Tuning a nanobody against a DUF4382 protein from Roseivirga

The starting design is a nanobody that lays all three of its binding loops across the beta strands of its target, a DUF4382 domain-containing protein from Roseivirga.

Target sequence: MKKLILSTFALLLVLSCSDEPAPFEAYPQTHDIRFTIEASDKRGSEIDLDIEGDNLDISWRSSSNDNLPLDISYPNTTVAYLTIATINYRDLSEVQVGVPFEPYTIKMTIRVDDEIVESKEVTISESGQVDFVNYSFQ

Starting nanobody: QVKLEESGGGLVQAGGSLRLSCAASGRWGPLNNYGWFRQTPGKERELVAAIHLILDITHYADSVKGRFTISRDNAKSTVYLQMNSLKPEDTAVYYCAAGRRRRSYDYWGPGTQVTVSS

Predicted structure:
Amino acid sequence: MKKLILSTFALLLVLSCSDEPAPFEAYPQTHDIRFTIEASDKRGSEIDLDIEGDNLDISWRSSSNDNLPLDISYPNTTVAYLTIATINYRDLSEVQVGVPFEPYTIKMTIRVDDEIVESKEVTISESGQVDFVNYSFQ
Amino acid sequence: QVKLEESGGGLVQAGGSLRLSCAASGRWGPLNNYGWFRQTPGKERELVAAIHLILDITHYADSVKGRFTISRDNAKSTVYLQMNSLKPEDTAVYYCAAGRRRRSYDYWGPGTQVTVSS
């Protein structure tokens, strides 16, 4: 009786301890991170990409206004707990006096290991409109 | 360029309440980390409260825990500091600060005076 009780109790404790791993202890992790922006029209843009965490500060900034479609990857990237990946978008469509702004759509997507983790489709309805998506590694 | 602007400071009696506001403008992407700092003459600025808008994490100095609450406005680029049960030692210039990273404060407001009379 004493051996059976001790064995059952120890087994239950081990199973309980491994049921839900602590997020912090699962890090660092290595992932492929990919940023894409698709657009319904060819428009000028300003784009910032960031991957930021305790061990990492990757940034990419557009150097011109001709950036669509965008497809940029960061393979084999080691991230810490609570690292954040971000796409920032700003419309730079040409503005002509007396010409109404023609709306268009963009689709911003963040992929981790080929899986979509964030996606946002946005109608750009005015000159200089801004938007963003982000994903946190938790 | 990012501009931070505090409001809501002023004179209040001990035991009273104030709500500070920090409005952000001029940045076309979100700042993720906001902090309220305070400073008295001859001392260094101290962090009072911080919030990370994406991770939804808050932090408070021990001297203000249970009395102060940092929060955000879902509809505006505005962060608040609700200050309850104010004490004379809370008298200081209060600064809003912000950055992209946790514990990173790259942008600062001009500050707002809070004076707590006994």

Residues are numbered sequentially along each chain, not by an antibody scheme. In CDR1, Trp28 rests on the target's Glu46, Asp48, Asn88 and Arg90, and Pro30 on its Phe132. In CDR2, Ile54 and Leu55 cover the target's Leu82, Ile84 and Asn134. In CDR3, Arg100 and Arg101 pair with target aspartates.

All structures and binding effects here are computed, and would need experiments to confirm them. Each mutant is built on the best design so far, the baseline, and compared with it.

R27Y replaces a CDR1 arginine that only grazes the target's Asp48. Predicted binding is stronger, and the mutation joins the baseline. Tyr27 makes no lasting contact with the target, so the contacts do not explain the gain.

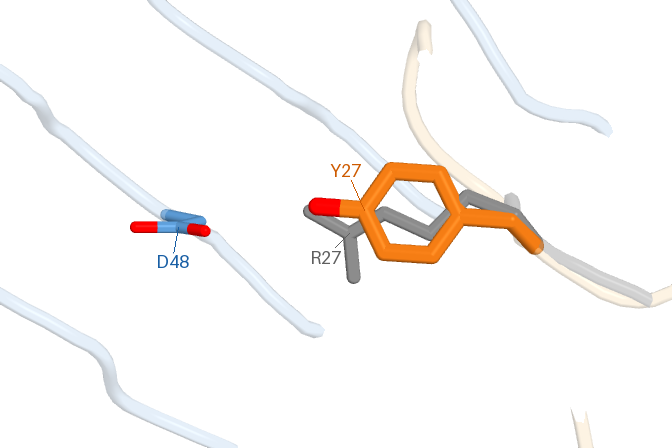
R27Y near target Asp48, with the old side chain in gray, the new one in orange and the target in blue. These views use one predicted model apiece and draw its polar contacts as dashes; only those that persist from model to model count as bonds in the text.

R102K changes a CDR3 arginine that forms a salt bridge with the target's Asp54. Predicted binding is reduced. Lysine keeps the bridge, which suggests that charge is not the whole story: arginine's broad guanidinium group also offers more ways to hydrogen bond.

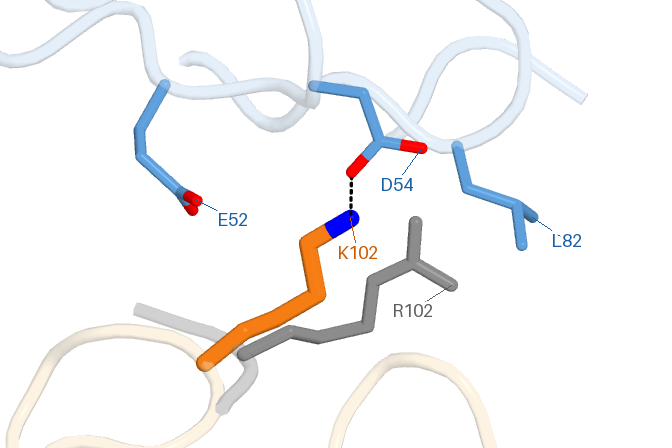
R102K with target Glu52, Asp54 and Leu82.

R102Y puts an aromatic ring in place of the same bridging arginine. Predicted binding is much weaker, and the nanobody has no reliable modelled position on the target. A neutral tyrosine is probably a poor partner for this acidic spot.

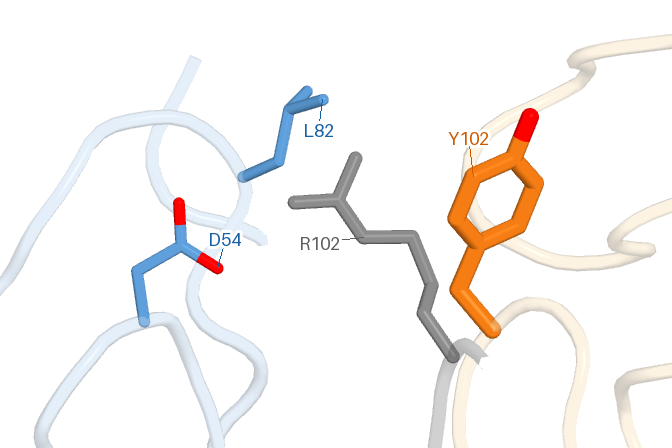
R102Y with target Asp54 and Leu82.

W28G+I54Q+L55K alters two loops. Trp28 lies across the target's Glu46, Asp48, Asn88, Tyr89, Arg90 and Val130, while Ile54 and Leu55 cover the patch around its Ile84. Predicted binding is sharply reduced, with no dependable pose. Removing a large ring while making the CDR2 pair polar probably strips away much of the packing, though the blame cannot be divided.

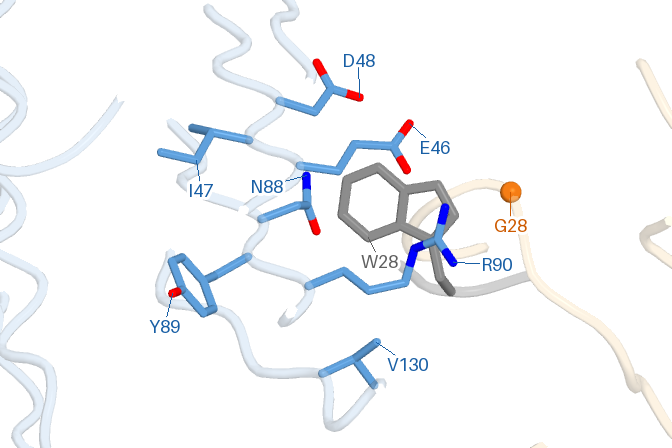
W28G laid onto the baseline's pose, with target residues including Glu46, Asp48, Asn88 and Arg90.

R100Y replaces an arginine that bridges to the target's Asp48 and Asp50 but also sits near its like-charged Arg61. The mutant has weaker predicted binding. Tyr100 finds no steady partner, although the binder's Pro30 gains target Thr86 and its Arg102 bonds to the backbone of target Leu82. The salt bridges seem to be worth more than any relief from repulsion.

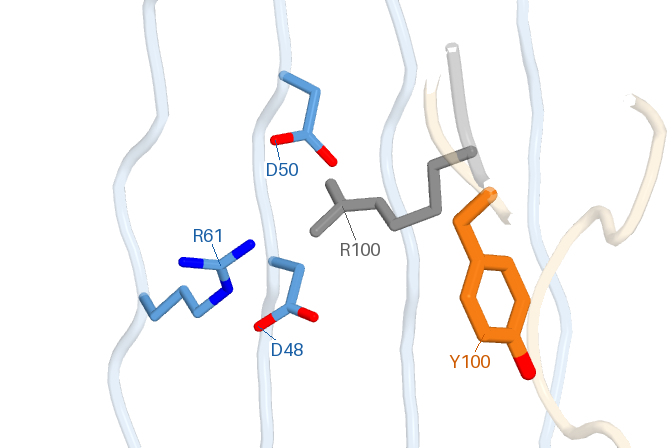
R100Y with target Asp48, Asp50 and Arg61.

R100H swaps that same partner of target Asp48 and Asp50 for histidine. Again predicted binding is reduced. His100 makes no stable contact, and new hydrogen bonds from Arg102 to the target's Glu52 and Leu82 do not compensate. Histidine is likely too short and too seldom charged to hold the aspartates.

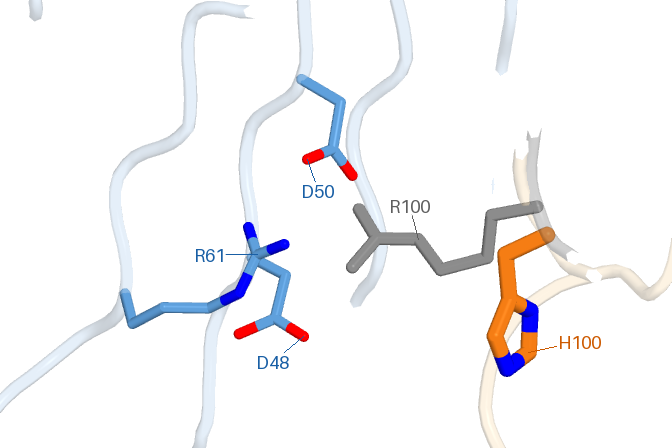
R100H with target Asp48, Asp50 and Arg61.

L55W enlarges the CDR2 leucine that sits against the target's Leu82 and Ile84. Predicted binding is far weaker, and the mutant cannot be placed with confidence. Tryptophan is hydrophobic too, so its bulk or shape is the likely problem.

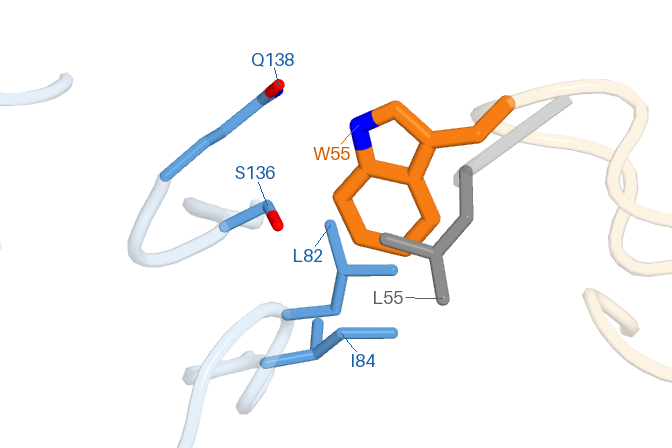
L55W with target Leu82, Ile84, Ser136 and Gln138.

G29P replaces a CDR1 glycine that just brushes the target's Asn88. Predicted binding is greatly improved, and the baseline now carries R27Y+G29P. Pro29 settles against target Asp48 and Asn88, Trp28 extends to target Ile47 and Arg61, and Arg102 bonds to the backbone of target Glu52. In exchange, Pro30 leaves target Phe132 and Arg102 loses its bridge to target Asp54. Proline restricts a backbone that glycine leaves flexible, so it may hold the loop in a shape that fits.

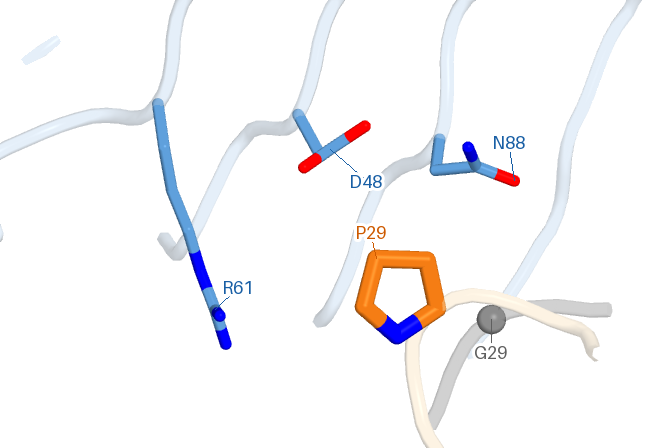
G29P with target Asp48, Arg61 and Asn88.

L55I+I57V+R101N changes the leucine on target Leu82 and Ile84, an isoleucine that skims Leu82, and an arginine that bridges to target Asp50 and Asp57 while leaning on Glu52. Predicted binding is weaker. The two CDR2 replacements keep similar contacts, while Asn101 stays against Glu52 and hydrogen bonds to Asp57. Losing the salt bridges at position 101 may contribute, as may Trp28 leaving target Arg61, but no single mutation can be blamed.

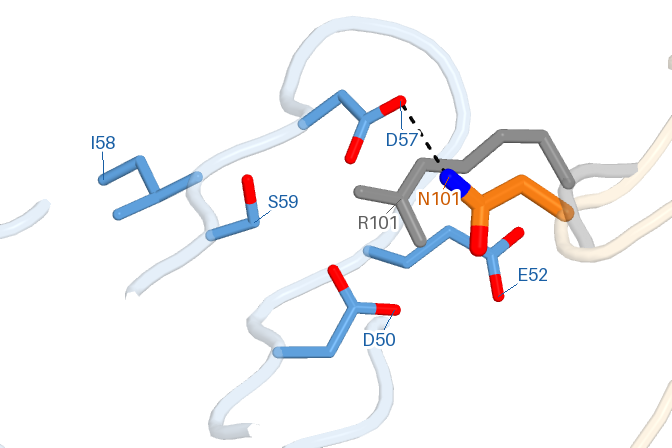
R101N with target residues including Asp50, Glu52 and Asp57.

Y27R restores the original arginine in place of a tyrosine with no steady target contact. This reduces predicted binding. Arg27 finds no partner either, and Trp28 loses touch with the target's Arg61, so position 27 may act indirectly through its neighbor.

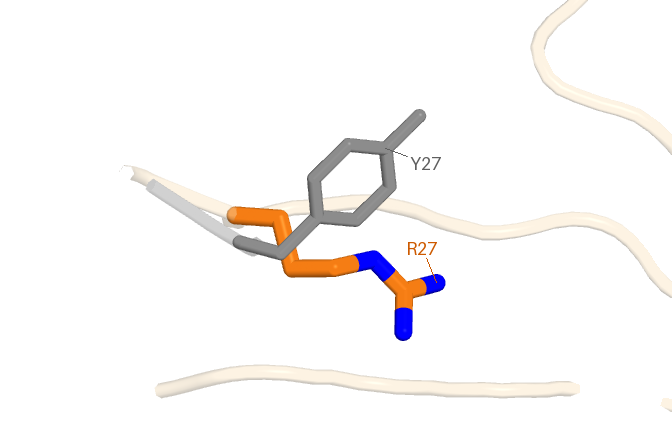
Y27R, with no target residue close enough to be drawn.

R102I removes an arginine that now holds the target's Glu52 through packing, hydrogen bonds and a salt bridge, and also bonds to the backbone of target Leu82. Predicted binding comes out weaker. Ile102 hardly reaches Glu52, and the binder's Arg101 loses its bridge to target Asp50. A hydrocarbon side chain cannot rebuild that polar network, which probably explains the drop.

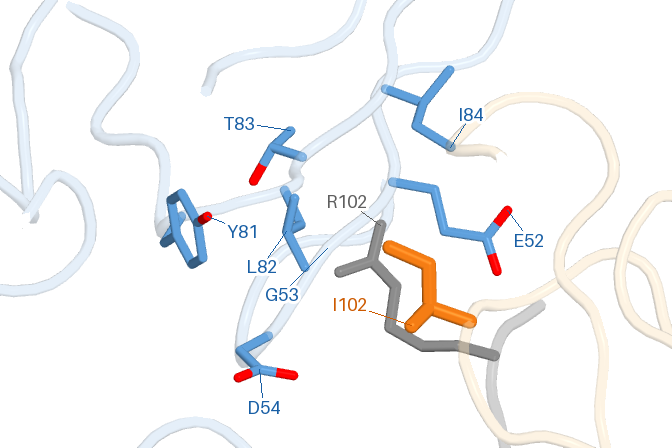
R102I with target residues including Glu52, Asp54 and Leu82.

I57T makes a polar residue of the CDR2 isoleucine that skims the target's Leu82. Predicted binding is essentially unchanged, and the baseline keeps isoleucine. Thr57 has no persistent contact, as might be expected at the edge of an interface.

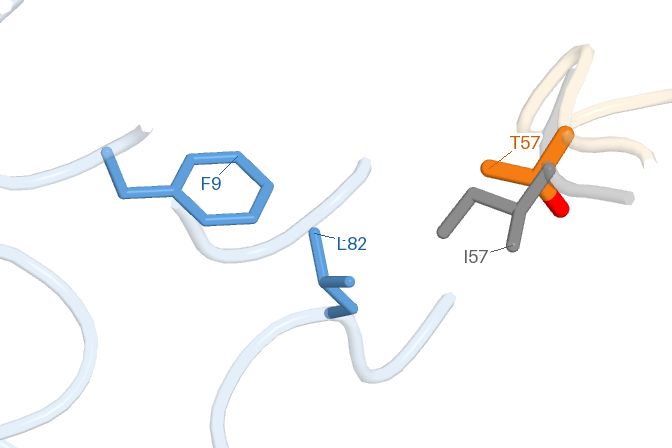
I57T with target Phe9 and Leu82.

P29S+L55F+R101N reaches into all three loops: Pro29 lies on target Asp48 and Asn88, Leu55 on target Leu82 and Ile84, and Arg101 bridges to target Asp50 and Asp57. The result is much weaker predicted binding and no trustworthy pose. A looser CDR1, a bulkier CDR2 and the lost charge could each play a part.

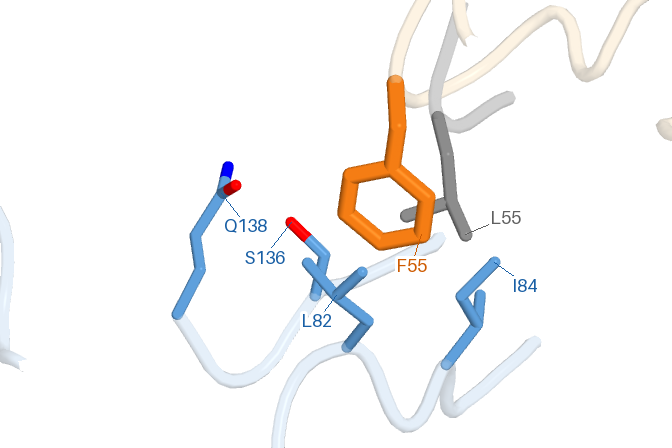
L55F with target Leu82, Ile84, Ser136 and Gln138.

I54V+L55R+R102W changes the pair covering target Leu82, Ile84 and Asn134, along with the arginine holding target Glu52. Predicted binding is reduced. Val54 keeps Ile84 but loses Asn134, and Trp102 retains only a hydrogen bond from its backbone to Glu52. Arg55 lies against target Gly53 and Ile84, bridges to target Asp54 and bonds to the Leu82 backbone, while the binder's Arg103 loses its own bridge to Asp54. The new polar contacts apparently do not repay the losses.

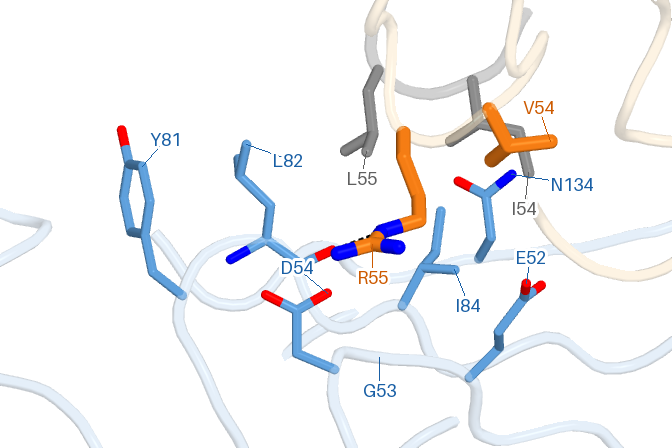
L55R and I54V with target residues including Asp54, Leu82, Ile84 and Asn134.

Y27R+R101T+R103H replaces the unpartnered tyrosine and two CDR3 arginines, Arg101 bridging to target Asp50 and Asp57, and Arg103 to target Asp54. Predicted binding is stronger, and all three mutations enter the baseline. Arg27 now forms a salt bridge with target Glu126 and touches target Val130. Thr101 rests on target Asp50 and Glu52, while His103 lies against target Asp54 and Asp57 and hydrogen bonds to the target backbone at Gly53 and Leu56.

CDR1 also resettles: Trp28 gains a hydrogen bond to target Glu46 but leaves Ile47 and Arg61, Pro30 gains target Asn88 and Val130, and Pro29 eases off target Asp48. Since Y27R alone reduces predicted binding, the gain seems to depend on one or both CDR3 mutations, perhaps because smaller side chains let the nanobody seat differently.

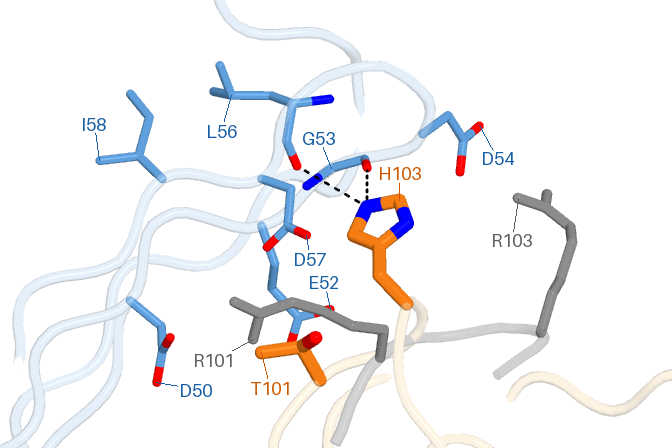
R101T and R103H with target residues including Asp50, Glu52, Gly53, Asp54, Leu56 and Asp57.

P29A replaces the proline, which by now only grazes the target's Asp48. Predicted binding is greatly reduced. Ala29 does touch target Asn88, but Arg27 loses target Glu126 and Val130, and Pro30 also leaves Val130. This suggests that proline matters mainly for how it positions its neighbors.

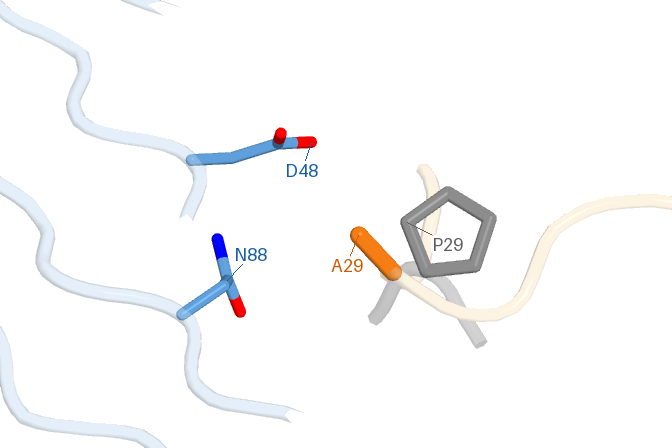
P29A with target Asp48 and Asn88.

I54V+R100K+T101A trims three side chains: Ile54 on target Ile84 and Asn134, Arg100 on target Asp48 and Asp50, and Thr101 on target Asp50 and Glu52. Predicted binding is far weaker. Val54 keeps its contacts and Lys100 keeps the salt bridges, but Ala101 loses Asp50, Arg102 no longer lies against Glu52, and His103 loses its hydrogen bonds to the target backbone. Together, these modest changes may unseat CDR3.

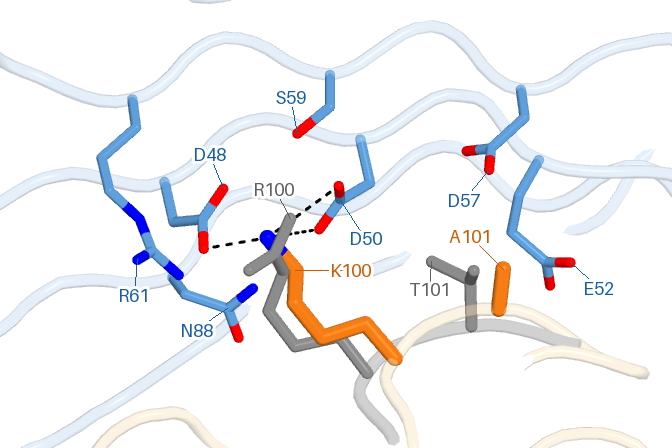
R100K and T101A with target residues including Asp48, Asp50, Glu52 and Arg61.

The best design overall is G29P+R101T+R103H relative to the start, with position 27 back at arginine. Its modelled interface is confident, and its predicted binding is much stronger than the starting design's.

Final nanobody: QVKLEESGGGLVQAGGSLRLSCAASGRWPPLNNYGWFRQTPGKERELVAAIHLILDITHYADSVKGRFTISRDNAKSTVYLQMNSLKPEDTAVYYCAAGRTRHSYDYWGPGTQVTVSS

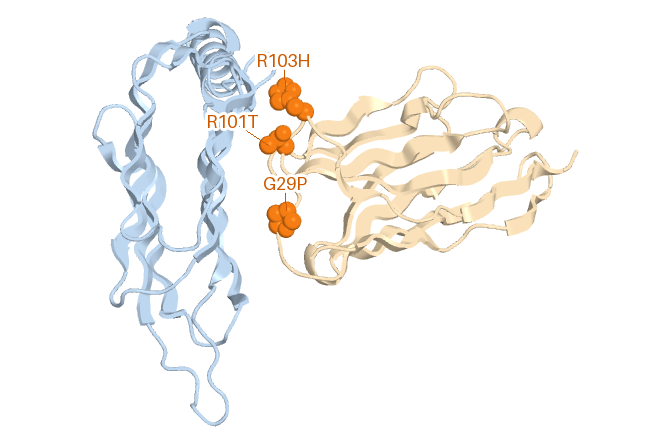
The final complex, with the target in pale blue, the binder in pale orange and the side chains that differ from the start as orange spheres.

Against this target, the predictions favor a CDR1 with a broad aromatic ring at position 28 and a proline at 29, which probably braces Trp28 and Pro30 against the strands. Position 27 depends on context: tyrosine does better alongside the original CDR3, and arginine reaches target Glu126 only in the company of Thr101 and His103. In CDR2, they favor medium-sized aliphatic side chains, Ile54 and Leu55, over the target's Leu82 and Ile84, while position 57 tolerates threonine.

Along the target's acidic stretch from Asp48 to Asp57, the predictions favor arginine at binder positions 100 and 102, paired with the smaller, polar Thr101 and His103, so not every position facing an acid needs a positive charge. They argue against replacing those two arginines, even with lysine at 102, against putting a bulky ring at 55, and against giving up Pro29, however little it appears to touch.